Student: The target is a helix-turn-helix transcriptional regulator from Lactococcus.

Target sequence: MESFSERLIYLRNSHNLTPKEVREAMELSPATYSRYEKGLRVPNNEMILNFAMFYEVSPMYMLGFSHLQNGEDFLLDVLEEIESEDTPEGLKAKYALKEYRKKFAE

Starting minibinder: SKERIEAIKKRLEEMEKVLEELLAETTDEKSKKFLSLELKAVRIVRALLNDPNYSLEEVIEVIAEILYEMRREFAEINQ

Tutor: All structures and binding outcomes here are computed predictions, and none has been measured.

Student: Binder Val42, in the second helix, rests against target Phe74. Does Val42Ala reduce predicted binding?

Tutor: Yes, it does, so the starting design stays. Alanine still reaches that ring, but probably fills the space beside it less well.

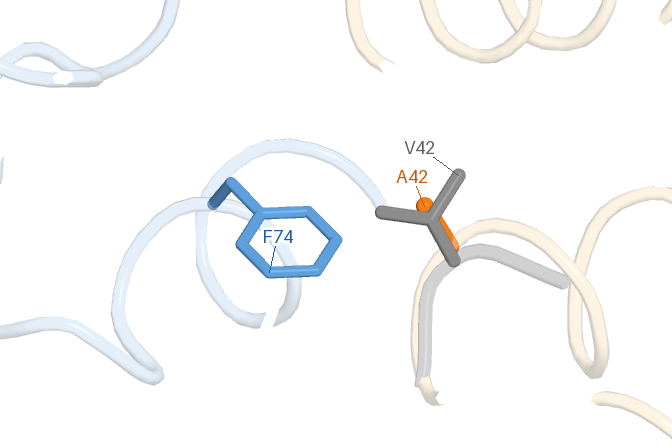
Val42Ala beside target Phe74, with the old side chain gray, the new one orange and target residues blue. Throughout, dashed lines are the polar contacts of just the one model drawn; the description keeps to bonds found in a majority of the models.

Student: Binder Ser31 grazes target Met53, while Arg71 forms a salt bridge with target Glu72 and touches Tyr100 and Phe104. True or false: Ser31Gln/Arg71Lys boosts predicted affinity.

Tutor: True, and this becomes the best design so far. Gln31 lies against target Leu49 and hydrogen-bonds to its backbone, while Lys71 keeps the salt bridge and the Phe104 contact. Glutamine's longer reach may help, though neither substitution is tested alone.

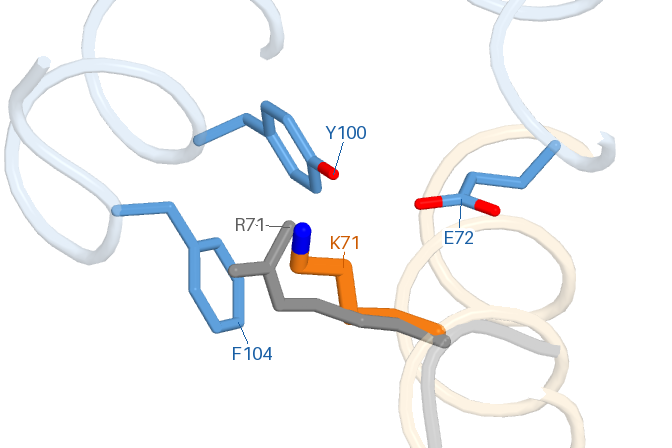
Arg71Lys with target Glu72, Tyr100 and Phe104.

Student: How does Val18Ala/Gln31Thr/Glu57Gly/Glu61Asp compare with that design? Val18 touches target Phe65, Gln31 holds Leu49, Glu57 meets Pro88, Glu89 and Lys92, and Glu61 pairs with Lys92.

Tutor: Its predicted affinity falls short. Ala18 and Asp61 keep their partners, but Thr31 loses the hydrogen bond and Gly57 hardly reaches the target. Those losses may be responsible, and glycine also tends to destabilize helices.

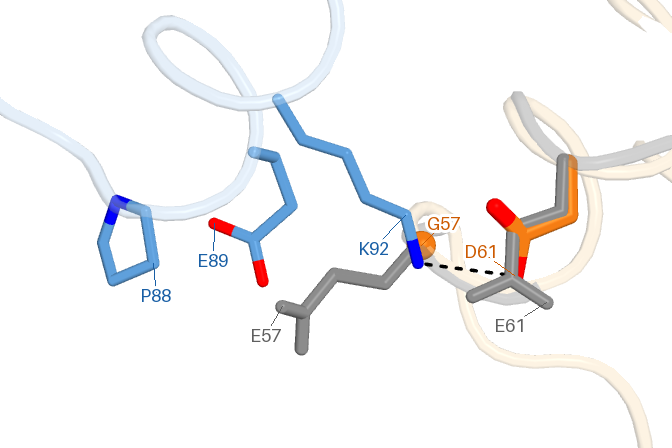
Glu57Gly/Glu61Asp near target Pro88, Glu89 and Lys92.

Student: Binder Arg11 pairs with target Glu81, Met15 touches Met60, Phe65 and Phe74, Glu38 hydrogen-bonds to Ser58, and Leu67 sits among Glu72, Leu75, Leu76 and Tyr100. Does Arg11Lys/Met15Leu/Glu38Leu/Leu67Phe weaken binding?

Tutor: Yes, the predicted drop is large. No reliable bound arrangement emerges, so contacts cannot tell us which substitution matters.

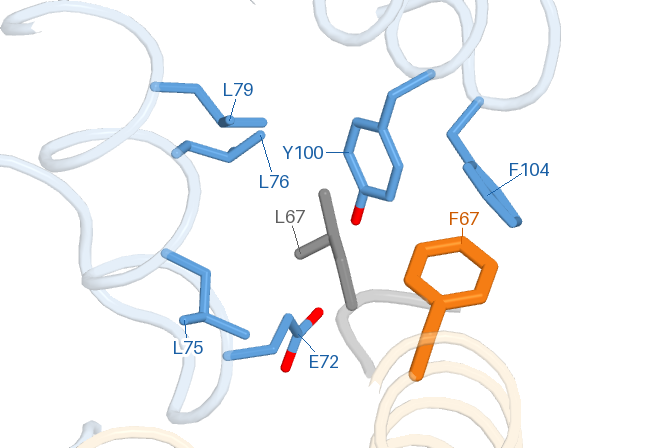
Leu67Phe laid onto the earlier design's pose, with target Glu72, Leu75, Leu76, Leu79, Tyr100 and Phe104.

Student: Binder Val18 touches target Phe65, and Lys71 meets Glu72 and Phe104. True or false: Val18Met/Lys71Phe raises affinity.

Tutor: False; predicted affinity falls sharply. Met18 adds target Leu63 and Phe71 still touches Phe104, but the salt bridge to Glu72 is gone. Losing that charge pair is a plausible cause, though not an isolated one.

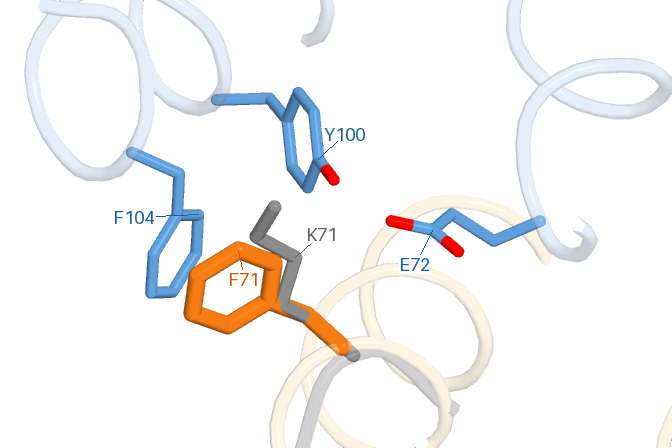
Lys71Phe with target Glu72, Tyr100 and Phe104.

Student: Met70, in the binder's third helix, leans on target Glu72. How does Met70Gly compare with the best design so far?

Tutor: It is predicted to bind far more weakly. Glycine scarcely touches Glu72, and its flexibility may loosen a helix that carries much of the interface.

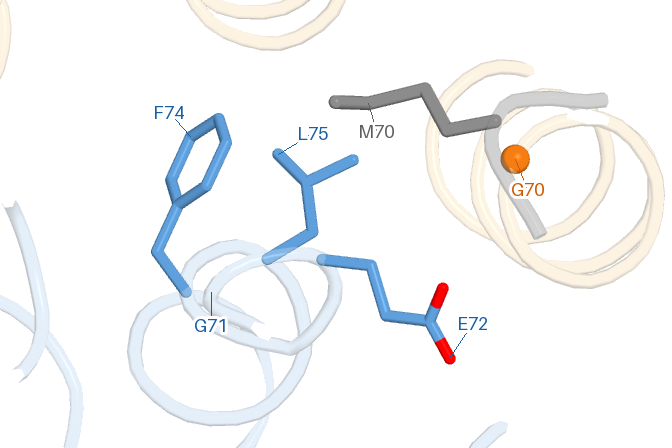
Met70Gly near target Gly71, Glu72, Phe74 and Leu75.

Student: Binder Leu56 touches target Glu89, and Tyr68 lies against Tyr100, Lys103 and Phe104. Does Leu56Asn/Tyr68Phe reduce binding?

Tutor: Yes, greatly, in the prediction. Asn56 still meets Glu89, but Phe68 keeps only Phe104. Tyrosine's hydroxyl may extend its reach, and asparagine is a poorer helix former than leucine, so either could contribute.

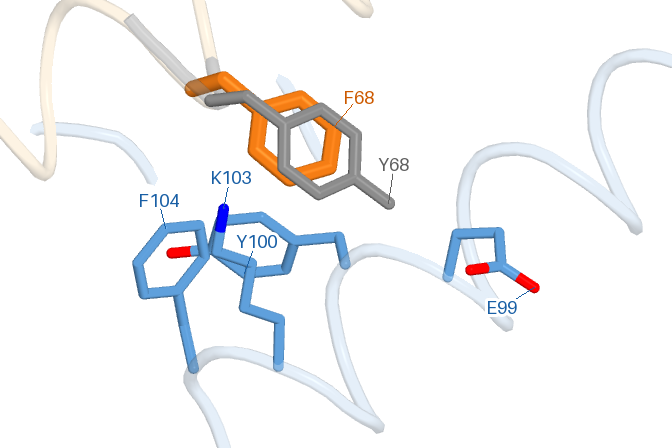
Tyr68Phe with target Glu99, Tyr100, Lys103 and Phe104.

Student: Binder Leu12 touches target Phe74, Glu38 bonds to Ser58, and Ile60 nestles among Leu79, Ile82, Glu89, Lys92 and Ala93. The binder's own Phe74 covers target Gly71 and Glu72. True or false: Leu12Ile/Glu38Gln/Ile60Glu/Phe74Glu improves affinity.

Tutor: False; predicted affinity plunges and the binder shifts position. Ile12 only brushes target Val78, and Gln38 moves to Met60. The new Glu60 and Glu74 land near target Glu99 and Glu72, respectively, so like-charge repulsion probably compounds the lost hydrophobic packing.

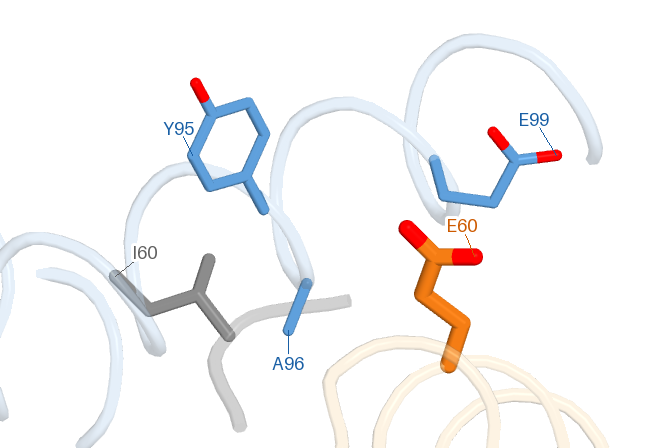
Ile60Glu, with the old binder laid onto the new pose, near target Tyr95, Ala96 and Glu99.

Student: Asp28, in a binder loop, touches target Met53, while Glu38 meets Ser58 and Gly71. How does Asp28Gln/Glu38Ile compare?

Tutor: It falls far below the best design so far in predicted affinity. Gln28 keeps Met53, and Ile38 touches target Met60, Gly71 and Phe74 but cannot hydrogen-bond to Ser58. Extra hydrophobic contact may be a poor trade for that bond.

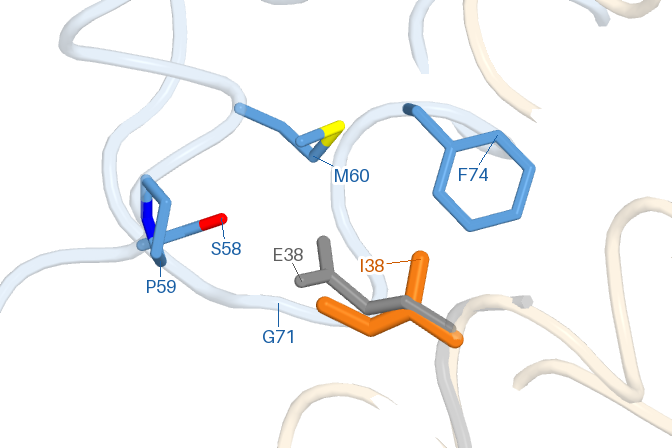
Glu38Ile with target Ser58, Pro59, Met60, Gly71 and Phe74.

Student: Binder Arg4 hydrogen-bonds to the backbone of target Glu81, Thr26 touches Leu49, Val42 touches Phe74, and Glu61 pairs with Lys92. Does Arg4Met/Thr26Ala/Val42Ala/Glu61Asp reduce binding?

Tutor: No, predicted binding increases, and all four are carried forward. Met4 settles against target Ile82 and Glu85, and binder Ser1 gains hydrogen bonds to Glu85. Ala26 nearly leaves Leu49, while Ala42 and Asp61 keep their partners. Val42Ala loses on its own, so the other changes may outweigh or remove its cost.

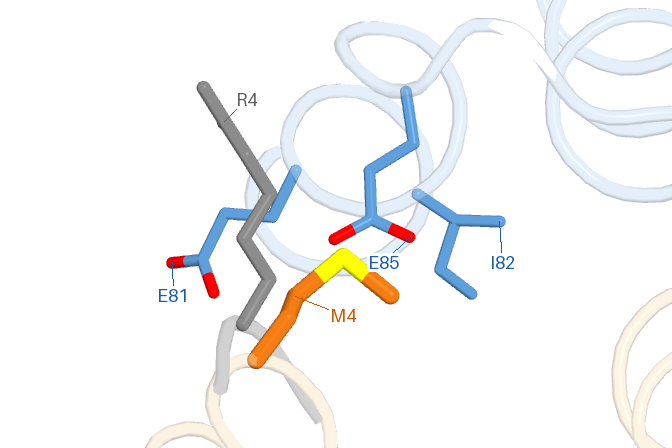
Arg4Met with target Glu81, Ile82 and Glu85.

Student: Binder Glu21 grazes target Asn45, Leu35 touches Pro59, Leu67 sits among Glu72, Leu75, Leu76 and Tyr100, and Lys71 pairs with Glu72. True or false: Glu21Arg/Leu35Ile/Leu67Phe/Lys71Arg boosts affinity.

Tutor: False; predicted affinity goes down steeply. All four keep their partners, and although binder Met15 loses target Phe65, the contacts do not explain so large a fall. Both variants containing Phe67 fare badly, hinting at crowding without proving it.

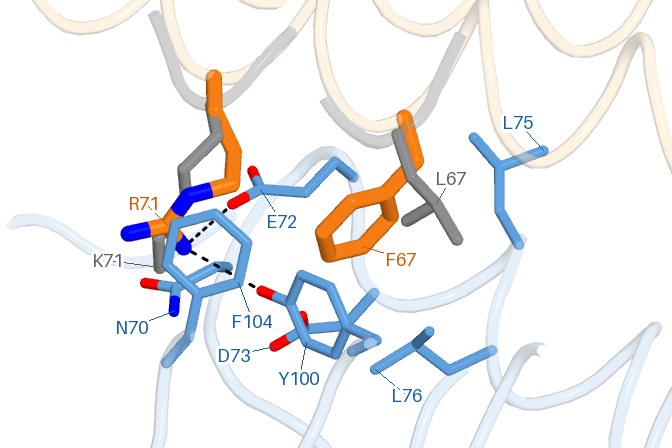
Leu67Phe/Lys71Arg with target Asn70, Glu72, Asp73, Leu75, Leu76, Tyr100 and Phe104.

Student: Val59, in the binder's third helix, has no consistent target contact. How does Val59Ile compare with the best design so far?

Tutor: It matches it closely in predicted affinity and is not kept. Isoleucine also stays clear of the target, so the extra carbon probably matters little.

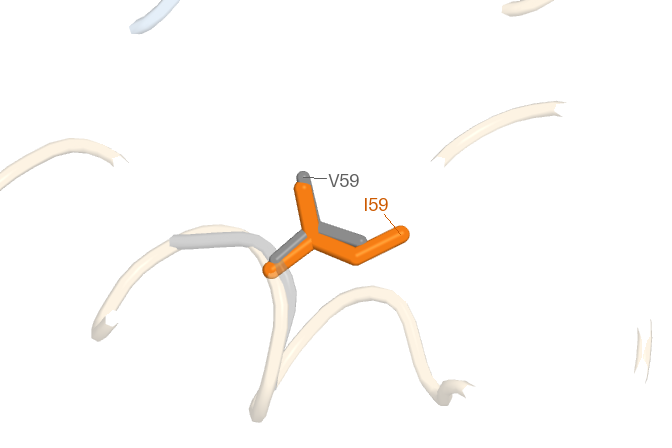
Val59Ile, with no target residue close enough to draw.

Student: Binder Met4 touches target Ile82 and Glu85, Glu38 bonds to Ser58, Ile63 lies on Leu75 and Leu79, and Lys71 pairs with Glu72. Does Met4Arg/Glu38Leu/Ile63Ala/Lys71Arg weaken binding?

Tutor: Yes, severely, according to the prediction, which finds no dependable placement for the binder. Leu38 cannot make the hydrogen bond and Ala63 offers less hydrophobic surface, but these are only candidate explanations.

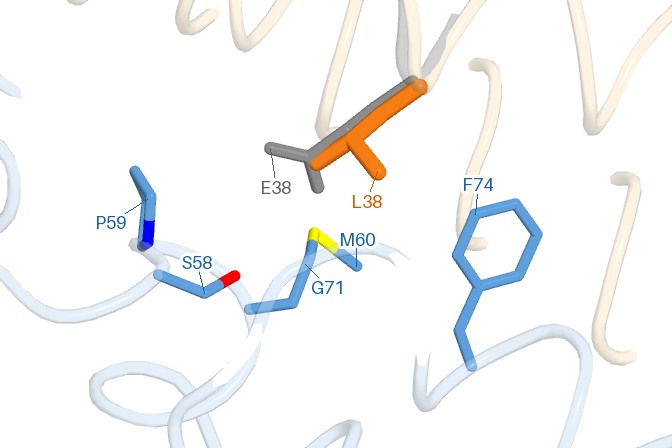
Glu38Leu with target Ser58, Pro59, Met60, Gly71 and Phe74.

Student: In the best design so far, Phe34 in the second helix makes no steady contact with the target. True or false: Phe34Lys raises affinity.

Tutor: True, predicted affinity goes up, and Lys34 is kept. It makes no lasting contact either, and although binder Glu57 gains one with target Glu89, that hardly explains the result. A positive charge might suit this acidic target.

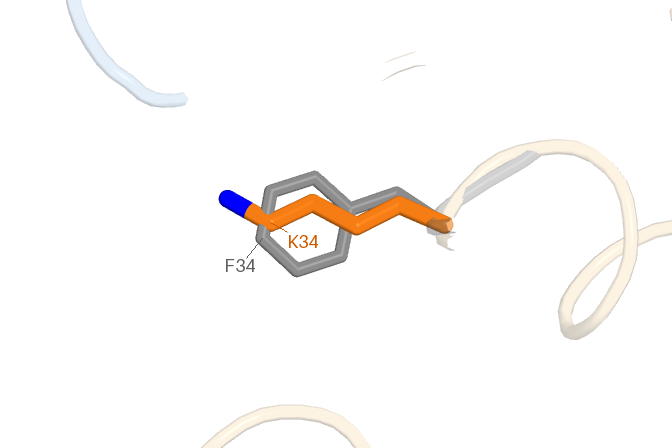
Phe34Lys, with no target residue near enough to show.

Student: Binder Met15 touches target Met60, Phe65 and Phe74, and Ile60 sits among Leu79, Ile82, Glu89, Lys92 and Ala93. How does Met15Ile/Ile60Val compare?

Tutor: It falls short of the best design so far in predicted affinity. Ile15 loses target Met60 and Val60 loses Glu89, suggesting that shorter side chains underfill these sites.

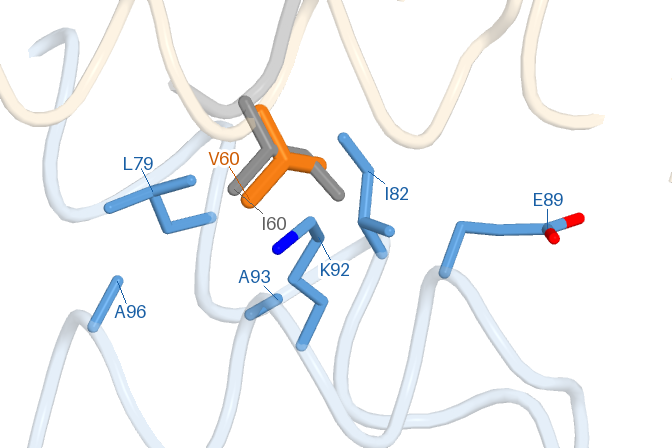
Ile60Val with target Leu79, Ile82, Glu89, Lys92, Ala93 and Ala96.

Student: Leu22, in the binder's first helix, rests on target Asn45, Leu49 and Pro59. Does Leu22Gln reduce binding?

Tutor: Yes, the predicted loss is large. Glutamine gains a hydrogen bond to Asn45 and keeps Leu49, but loses Pro59. A polar amide probably suits this largely hydrophobic patch poorly.

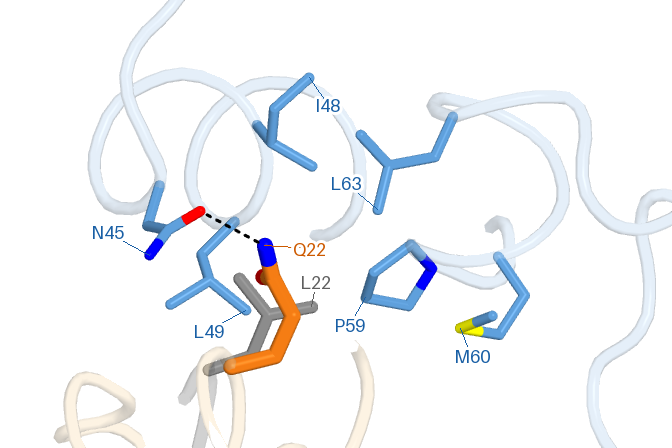
Leu22Gln with target Asn45, Ile48, Leu49, Pro59, Met60 and Leu63.

Student: Which design is best overall?

Tutor: The one from the Phe34Lys step, which is predicted to bind far better than the start. It carries Arg4Met/Thr26Ala/Ser31Gln/Phe34Lys/Val42Ala/Glu61Asp/Arg71Lys.

Final sequence: SKEMIEAIKKRLEEMEKVLEELLAEATDEKQKKKLSLELKAARIVRALLNDPNYSLEEVIDVIAEILYEMKREFAEINQ

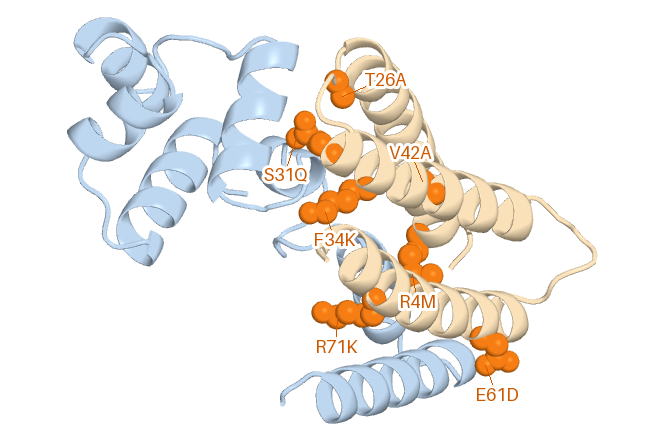
The whole final complex, with the target pale blue, the binder pale orange and side chains that differ from the start as orange spheres.

Student: What does this target want from a binder?

Tutor: The predictions favor hydrophobic side chains of well-matched size on the first and third helices. In the first, Met15 spans target Met60, Phe65 and Phe74, and Leu22 covers Leu49 and Pro59. In the third, Ile60, Ile63 and Leu67 follow target Leu75, Leu76, Leu79 and Ile82, with Tyr68 on Tyr100 and Phe104, and Met70 beside Glu72.

They also favor specific polar partners: binder Gln31 for the backbone of target Leu49, Glu38 for Ser58, an acid at position 61 for Lys92, and a positive side chain at 71 for Glu72. Every variant replacing Glu38 fares far worse, although each includes other changes. Away from direct contact, lysine is preferred over phenylalanine at binder position 34.

The clearest things to avoid, since each is tested alone, are glutamine at binder position 22 and glycine at 70. The combined steps also caution against acids at 60 and 74, phenylalanine at 67 or 71, and shortening side chains that fill hydrophobic sites.